# Designing a Binder for the Helix-and-Strand Face of an Acyl-CoA Thioester Hydrolase

The target is an acyl-CoA thioester hydrolase from Pseudonocardiaceae, possibly one domain of it. The binder is a 69-residue minibinder.

Every structure here is modelled, and every gain or loss in binding is a prediction read from those models, not a measurement.

Target sequence: MGVSTRIEVRGYELDSLGHVNHAVYHQYGEVARMKAFAVAGCDWDELMRRRIGPVLLSTTVNFRAELRGGDVVDVSCAAKFGTGKTFTLEQQIVKVDGTVSAEMYGVFGVMDLDARKLFADPRATLESAGLDMGVLLDG

Starting binder: SDDYDDYDDPDATRIRIRVNVDDEETAIRFAESLVDYYRRRGYPASYSYDFNDEGPFAYIYVNGRDLFI

The two are predicted to dock like this:
Amino acid sequence: MGVSTRIEVRGYELDSLGHVNHAVYHQYGEVARMKAFAVAGCDWDELMRRRIGPVLLSTTVNFRAELRGGDVVDVSCAAKFGTGKTFTLEQQIVKVDGTVSAEMYGVFGVMDLDARKLFADPRATLESAGLDMGVLLDG
Amino acid sequence: SDDYDDYDDPDATRIRIRVNVDDEETAIRFAESLVDYYRRRGYPASYSYDFNDEGPFAYIYVNGRDLFI
């Protein structure tokens, strides 16, 4: 389970030393999370109309190996829900040869944008807005 | 495993990114790149650098109450 996004590193993502700019690794995480939510059926206009905001609270990046121009990676995205107000999106950036480039562990909540408070049950809240969070779970 | 109960505070203004890397230069470059990334998007951002028995790491702090996924 989970959702994967294939990305090819582009030349403009390289720094002056020929390394992939390090913020790009974080951006690949964002791209993959956006794709994962799209696969789950997320309608951002509907979330905003309902005043529901899935928000980043923190993240940890374990950087393992540099990417170079022309590398092709798969960026995974899998959700884990516990019993609290937060959930995690676990991601890996993996080269097509199997090399793990980065591991990312994001902590998210779902915010009531009017009350400025996290909803107690993030999964149920997202599902009430039409998302199928089951497609993001690890099997 | 919900370590973020203090995120019920409506005045919370800072998001934390931790980056674990193999060497000090990479930790700092990673952190500087992320600070630049968020500042260009209009968010105040800063970083700190340290190390522990697992190696060098950096924290990047971003003021961004509505940073969506």

The site poses a mixed problem. One target strand, running from G53 to F63, offers its backbone as an edge to pair with. Beside it, helices present H22, A23, H26 and E30, a patch part greasy and part polar. A pocket lined by F37, W44, P54 and F108 wants something hydrophobic, while R116 brings positive charge that needs an answer.

The starting binder meets these demands in three places. Its first strand, residues 15 to 21, pairs with the target strand through R16, R18 and N20. Its second helix lays T26, F30, S33, L34, Y37 and Y38 against the target's helices and F63. Its C-terminal loop places D66 by R116, pairs L67 with L56, and puts I69 in the pocket. The starting design is the first incumbent.

## Variant 1: I17H

With I17H, the binder is predicted to hold the target less firmly, so I17 stays. Residue 17 is in the binder's first strand, where isoleucine packs on the target's T59. Histidine still packs there, adds a hydrogen bond to T59 and reaches H26, but the binder's Y38 loses its own packing on H26. A likely reason is that a polar ring suits this spot less well than a greasy side chain.

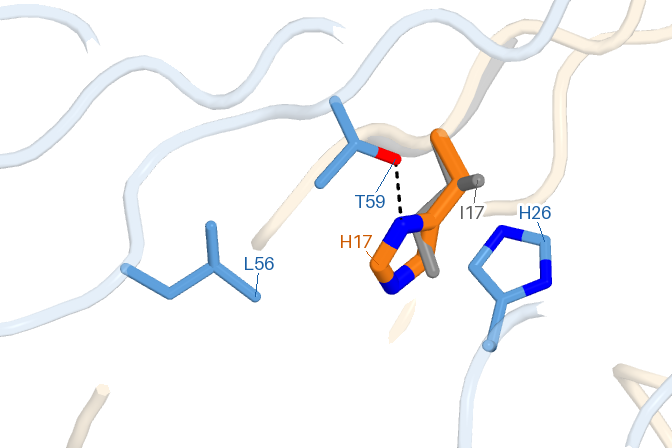
I17H near target residues H26, L56 and T59, with the old side chain gray, the new one orange and the target blue. The close-ups each come from a single predicted structure, whose polar contacts are dashed; the text counts only contacts that most of the models share.

## Variant 2: D5E/I15L

The D5E/I15L variant is predicted to show stronger binding than the incumbent, and both substitutions are carried forward. Residue 5, in the first helix, has no steady target contact before or after. Residue 15 opens the first strand: isoleucine packs on L56, while leucine packs on L56 and S58. Next to it, R16 gains a backbone pairing with L57. The added contacts at the strand may explain the gain, though the pair was not separated.

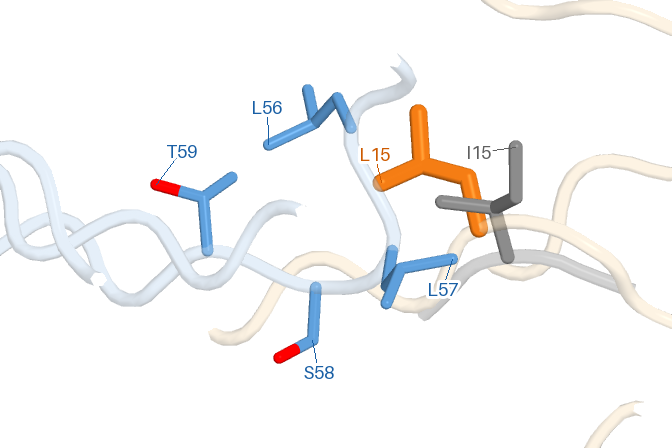
I15L beside target residues L56, L57, S58 and T59.

## Variant 3: F30Y

The model suggests that F30Y leaves predicted affinity for the target lower than before, and F30 is kept. This residue sits mid-interface on the second helix, packing on H22, Y25 and F63. Tyrosine keeps H22 and F63 but exchanges Y25 for V61, and neighbouring S33 loses its packing on A23. The added hydroxyl probably fits poorly in a largely hydrophobic contact, since no new hydrogen bond appears to repay it.

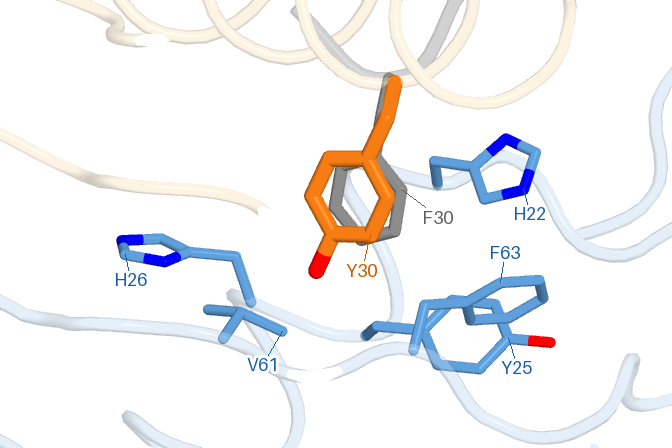
F30Y with target residues H22, Y25, H26, V61 and F63.

## Variant 4: D8N/L15F

Assessed as a pair, D8N/L15F gives a binder predicted to underperform the incumbent; neither substitution is kept. Residue 8, in a loop, only grazes R116 as aspartate and does little more as asparagine. At residue 15, phenylalanine keeps L56 and trades S58 for L57. Around it, R16 loses its pairing with L57, and F68 loses G53 and V55. The larger ring may disturb the strand's fit, but the loss cannot be assigned to one substitution.

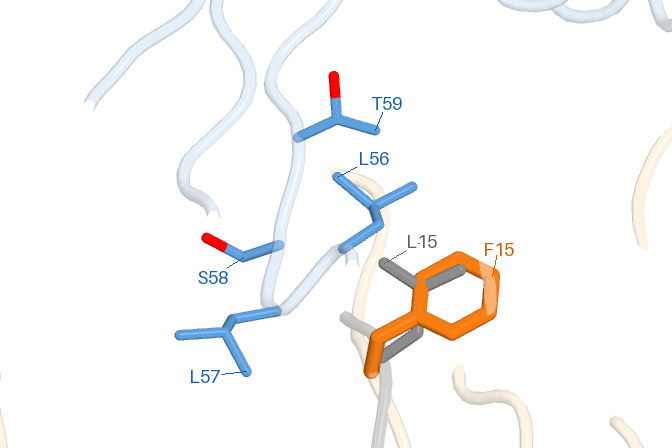
L15F near target residues L56, L57, S58 and T59.

## Variant 5: N20I

With N20I, the binder is expected to hold the target less firmly, and N20 remains. Residue 20 lies in the first strand, pairing through its backbone with V61 and F63. Those pairings survive the change. What goes is the asparagine side chain's hydrogen bond to N62 and its packing there; isoleucine packs on T60 instead. The likely cost is a polar partner left unsatisfied.

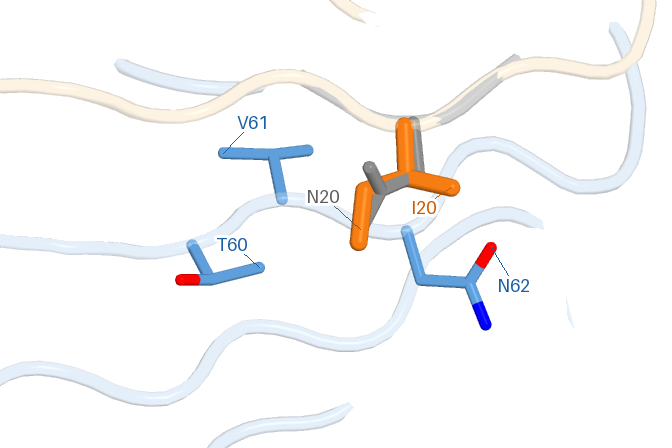
N20I alongside target residues T60, V61 and N62.

## Variant 6: Y37F

The Y37F variant is predicted to show binding on par with the incumbent, which stays unchanged. Residue 37 is on the second helix, where tyrosine packs on A23 and Q27 and hydrogen-bonds to E30. Phenylalanine cannot make that bond, but it keeps the packing and adds H26. Meanwhile the binder's R41 forms a salt bridge with E30, which may compensate for the missing hydroxyl.

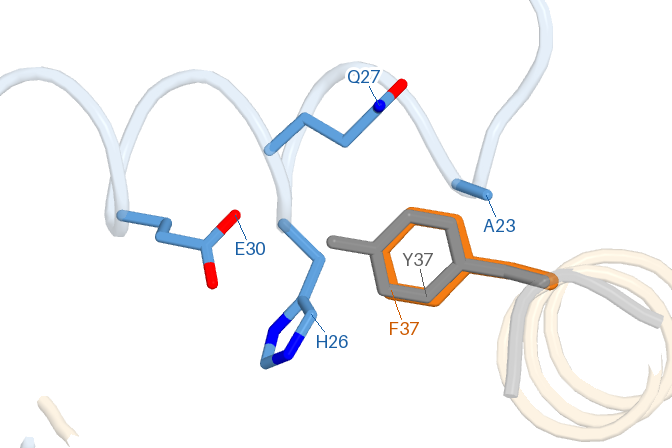
Y37F with target residues A23, H26, Q27 and E30.

## Variant 7: R16L/F30K

The model suggests that R16L/F30K leaves predicted affinity for the target far lower than before, and both substitutions are dropped. L16 keeps the strand pairing with T59 but not with L57. On the helix, K30 holds only H22, by packing and a hydrogen bond, where F30 also covered Y25 and F63. T26 loses F63 too, and S33 swaps its packing on H22 and A23 for a hydrogen bond to N21. A charged chain in place of an aromatic one is a plausible cause, though the two changes are not isolated.

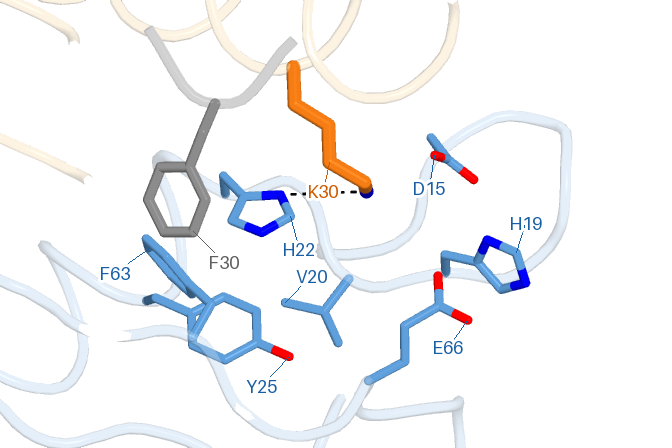
F30K among target residues D15, H19, V20, H22, Y25, F63 and E66.

## Variant 8: Y7W/Y37H

Assessed together, Y7W/Y37H gives a binder predicted to perform like the incumbent, which is retained. In the loop, Y7 packs on M111 and R116; tryptophan keeps both, adds L57 and gains a hydrogen bond from its backbone to R116. On the helix, H37 keeps the packing on A23 and Q27 but loses the bond to E30. Y38 and R41 both engage E30 instead, so that acidic residue is probably still well served.

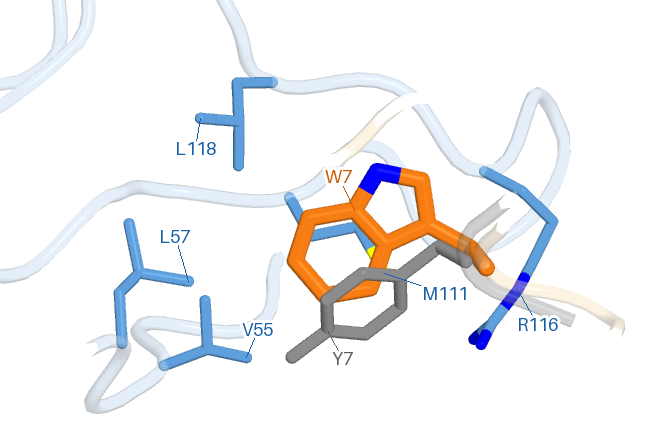
Y7W near target residues V55, L57, M111, R116 and L118.

## Variant 9: Y38R

With Y38R, the binder is predicted to hold the target far less firmly, so Y38 stays. Residue 38, near the end of the second helix's contact surface, packs on H26 and hydrogen-bonds to it. For the arginine, the model settles on no reliable placement, so its new contacts cannot be read. One reasonable inference is that a flexible, charged chain does not replace the tyrosine's aromatic packing.

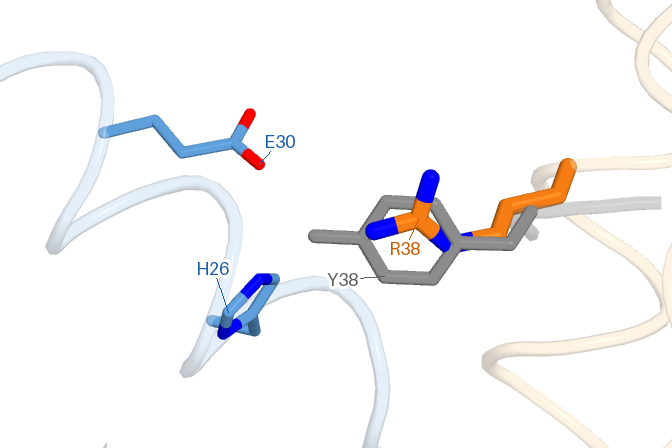
Y38R, the variant laid onto the earlier design's pose, with target residues H26 and E30.

## Variant 10: R18V/L67P

The R18V/L67P variant is predicted to show weaker binding than the incumbent; neither substitution is adopted. V18, in the first strand, keeps everything listed for R18: backbone pairing with T59 and V61, and packing on T60. In the C-terminal loop, P67 packs on V55 but gives up the backbone pairing with L56. F68 takes over that pairing yet loses G53 and V55, and D66 loses its salt bridge with R116. Proline's lack of a backbone N–H may contribute, but the pair was tested only together.

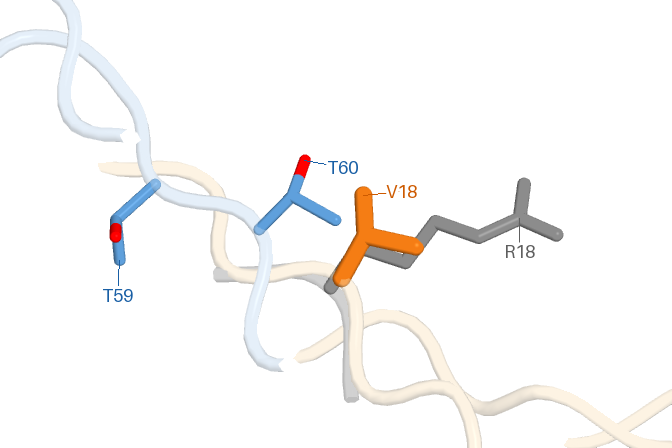
R18V beside target residues T59 and T60.

## Variant 11: T26S/L67M

The model suggests that T26S/L67M leaves predicted affinity for the target lower than before, and the incumbent stands. T26 is on the second helix and packs on F63; serine makes no steady contact. M67 preserves the loop's backbone pairing with L56, just as leucine did. The contacts therefore point towards the smaller side chain at 26, which lacks threonine's methyl group, without proving that it alone is responsible.

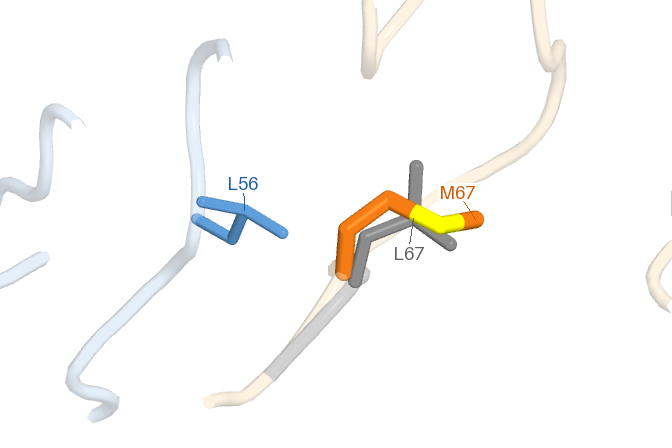
L67M near target residue L56.

## Variant 12: L34E

Assessed alone, L34E gives a binder predicted to underperform the incumbent by a wide margin, and L34 is kept. On the second helix, leucine packs on A23 and H26. Glutamate holds H26, with a hydrogen bond as well as packing, but leaves A23. S33 also loses A23, Y37 its bond to E30, and R16 its pairing with L57. Placing a charge against a greasy patch is the probable fault.

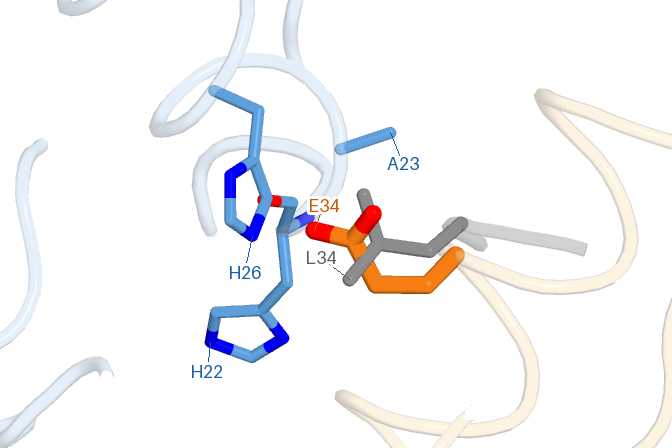
L34E with target residues H22, A23 and H26.

## Variant 13: F30S

With F30S, the binder is expected to hold the target far less firmly, and F30 again remains. The serine packs on H22 and hydrogen-bonds to it, but no longer reaches Y25 or F63. Neighbouring S33 loses both H22 and A23. R41 gains a salt bridge with E30, evidently not enough to offset the change in the prediction. The small side chain likely leaves too much hydrophobic surface uncovered.

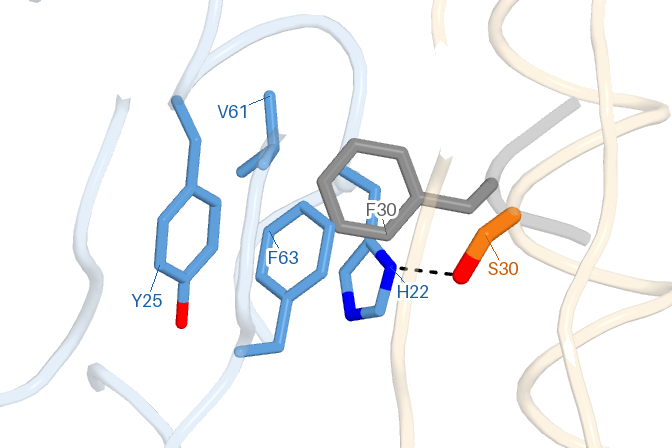
F30S near target residues H22, Y25, V61 and F63.

## Variant 14: Y37P/D66E

The Y37P/D66E variant is expected to show far weaker predicted binding than the incumbent, so both original residues stay. P37 only grazes A23, losing Q27 and the hydrogen bond to E30. In the loop, E66 keeps the salt bridge with R116 and packs on V55 and M111. Proline is a poor fit within a helix, which makes position 37 the likelier source of trouble, although the two were not tried apart.

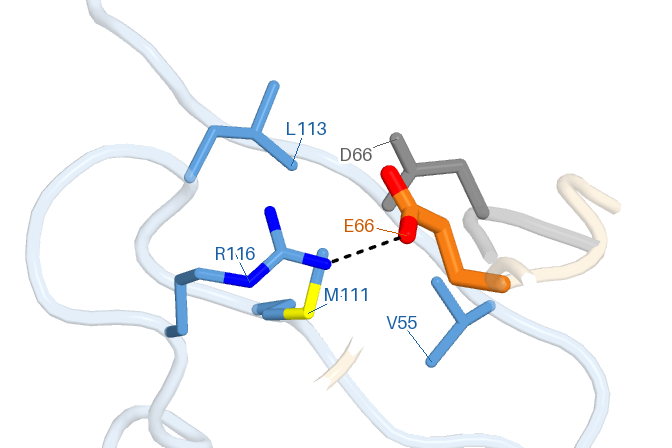
D66E with target residues V55, M111, L113 and R116.

## Variant 15: L15I/D50T

The model suggests that L15I/D50T leaves predicted affinity for the target far lower than before, and L15 and D50 are retained. Residue 50, in the second strand, has no steady target contact either way. I15 keeps L56 but trades S58 for L57. Nearby, R16 loses its pairing with L57, Y4 its packing on L57, and Y7 its packing on M111. The shape change at 15 may upset this region, but D50T cannot be ruled out as a contributor.

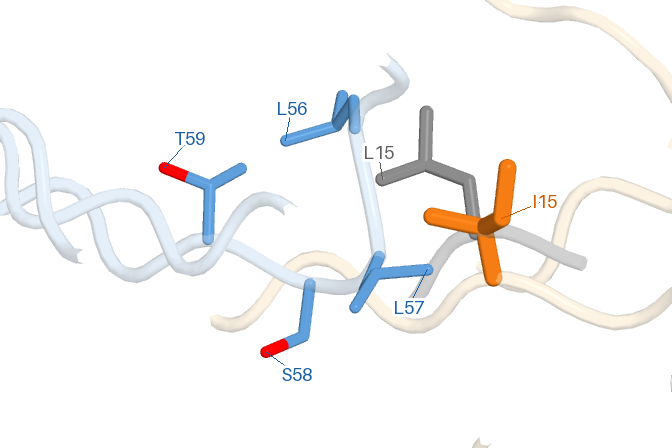
L15I beside target residues L56, L57, S58 and T59.

## Variant 16: D8E/V19T

Assessed as a pair, D8E/V19T gives a binder predicted to fall far below the incumbent, which is unchanged. E8 loses even the slight touch on R116 that D8 had. V19, in the first strand, just brushes V61, whereas T19 packs on F63. Elsewhere L15 loses S58, R16 its pairing with L57, and I17 its packing on T59. These losses suggest a disturbed strand, but the contacts do not show which substitution causes it.

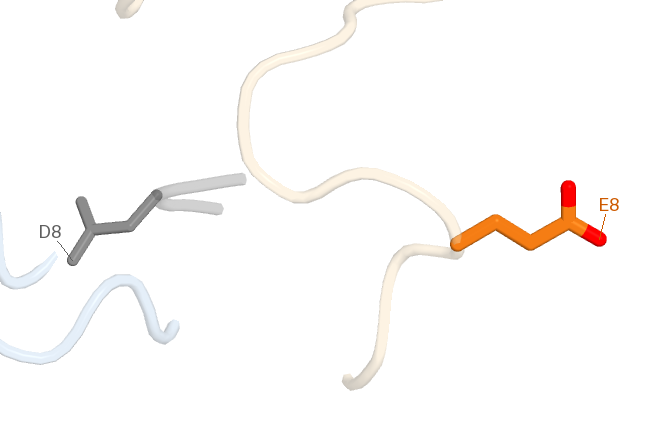
D8E, the old binder laid onto the new pose, with no target residue close enough to be drawn.

## Variant 17: T26I

With T26I, the binder is predicted to hold the target more firmly, and I26 joins the incumbent. On the second helix, threonine packs only on F63; isoleucine packs on F63 and H22. The binder's R14 now sits near R116, a like-charge pairing that should not help. The larger hydrophobic side chain, covering more of the target, is the probable source of the gain.

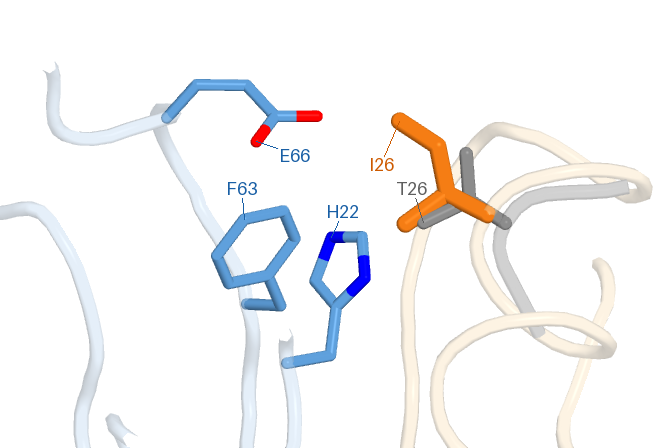
T26I near target residues H22, F63 and E66.

## Variant 18: L15F/R16P

The L15F/R16P variant is predicted to show far weaker binding than the incumbent, and neither substitution is taken up. F15 packs on L57 and M111 instead of L56 and S58. P16 loses both backbone pairings, with L57 and T59. New contacts from S1 to T86 and from Y4 to S58 do not rescue the prediction. Proline has no backbone N–H to offer a pairing strand, a likely part of the problem, though F15 changes alongside it.

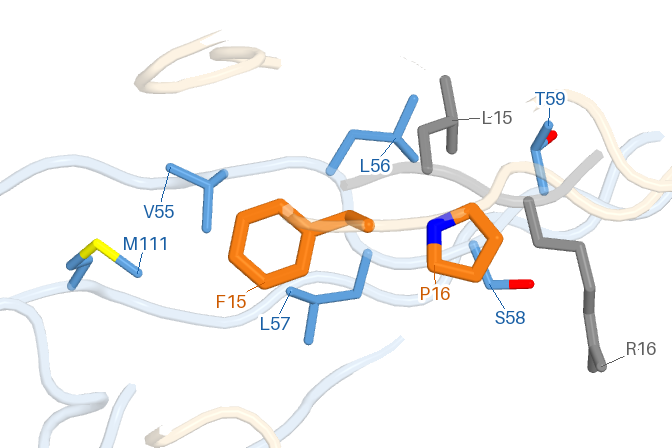
L15F/R16P with target residues V55, L56, L57, S58, T59 and M111.

## Variant 19: V21A/L67V

The model suggests that V21A/L67V leaves predicted affinity for the target higher than before, and both substitutions are carried forward. A21, at the end of the first strand, still packs on F63, and V67 keeps the loop's backbone pairing with L56. Elsewhere Y4 gains R116 and F30 gains V61, while N20 loses its packing on N62 and I26 its packing on H22. With contacts both won and lost, the gain has no clear explanation.

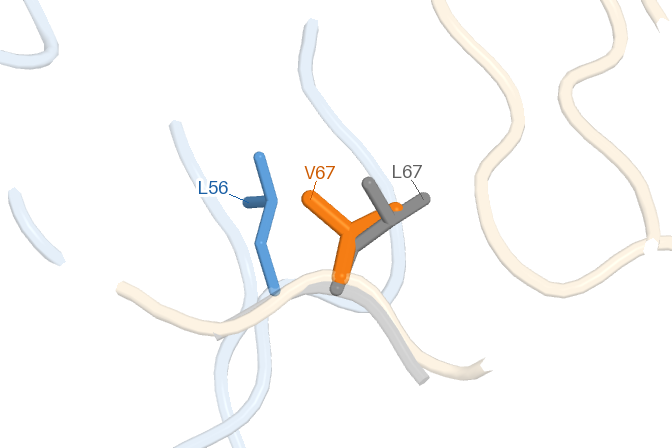
L67V near target residue L56.

## The best design

The V21A/L67V variant is the overall best. It carries D5E, I15L, V21A, T26I and L67V, and is predicted to bind far better than the starting design.

Final binder: SDDYEDYDDPDATRLRIRVNADDEEIAIRFAESLVDYYRRRGYPASYSYDFNDEGPFAYIYVNGRDVFI

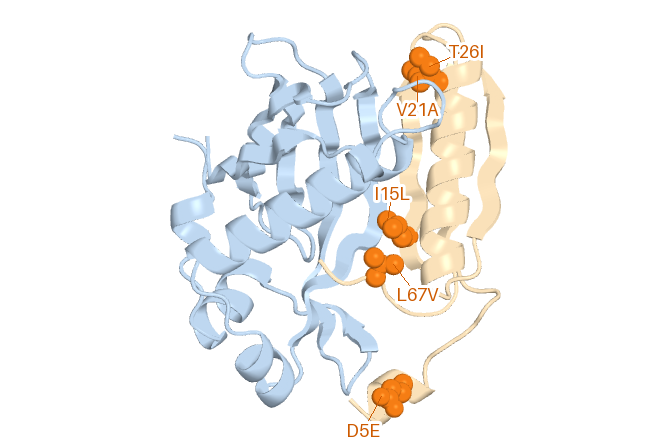
The whole final complex, target pale blue and binder pale orange, with the side chains that differ from the start as orange spheres.

## What this target wants from a binder

The predictions favor a binder that pairs its first strand with the target's L57–F63 stretch and covers H22, A23, H26 and F63 with a mostly hydrophobic helix.

On that helix, position 30 wants phenylalanine: tyrosine and serine each fare worse alone, and lysine does so in a pair. Position 34 wants leucine, not glutamate, and position 38 wants tyrosine, not arginine. Position 26 rewards a larger hydrophobic side chain, with isoleucine ahead of threonine. Position 37 is more forgiving. Phenylalanine matches tyrosine, and histidine does so alongside Y7W, so the bond from residue 37 to E30 looks dispensable. Proline there is best avoided, though it was tried only with D66E.

On the strand, leucine is favored at position 15. Isoleucine and phenylalanine there accompany poorer predictions, but always with a second substitution. Position 16 matters for its backbone pairing, so proline is a poor bet. Position 17 prefers isoleucine to histidine, and position 20 prefers asparagine, which can answer N62. Alanine is acceptable at 21, at least together with L67V.

In the C-terminal loop, keep an acid at 66 facing R116, and a residue at 67 that preserves the backbone pairing with L56. Valine does this in the best design; proline does not. F68 and I69 were never varied, but their packing around V55 and in the F37, W44, P54 and F108 pocket is worth preserving.

Above all, the predictions warn against putting charge or small polar groups where the helix meets greasy surface, and against proline where a helix or paired strand must hold its shape.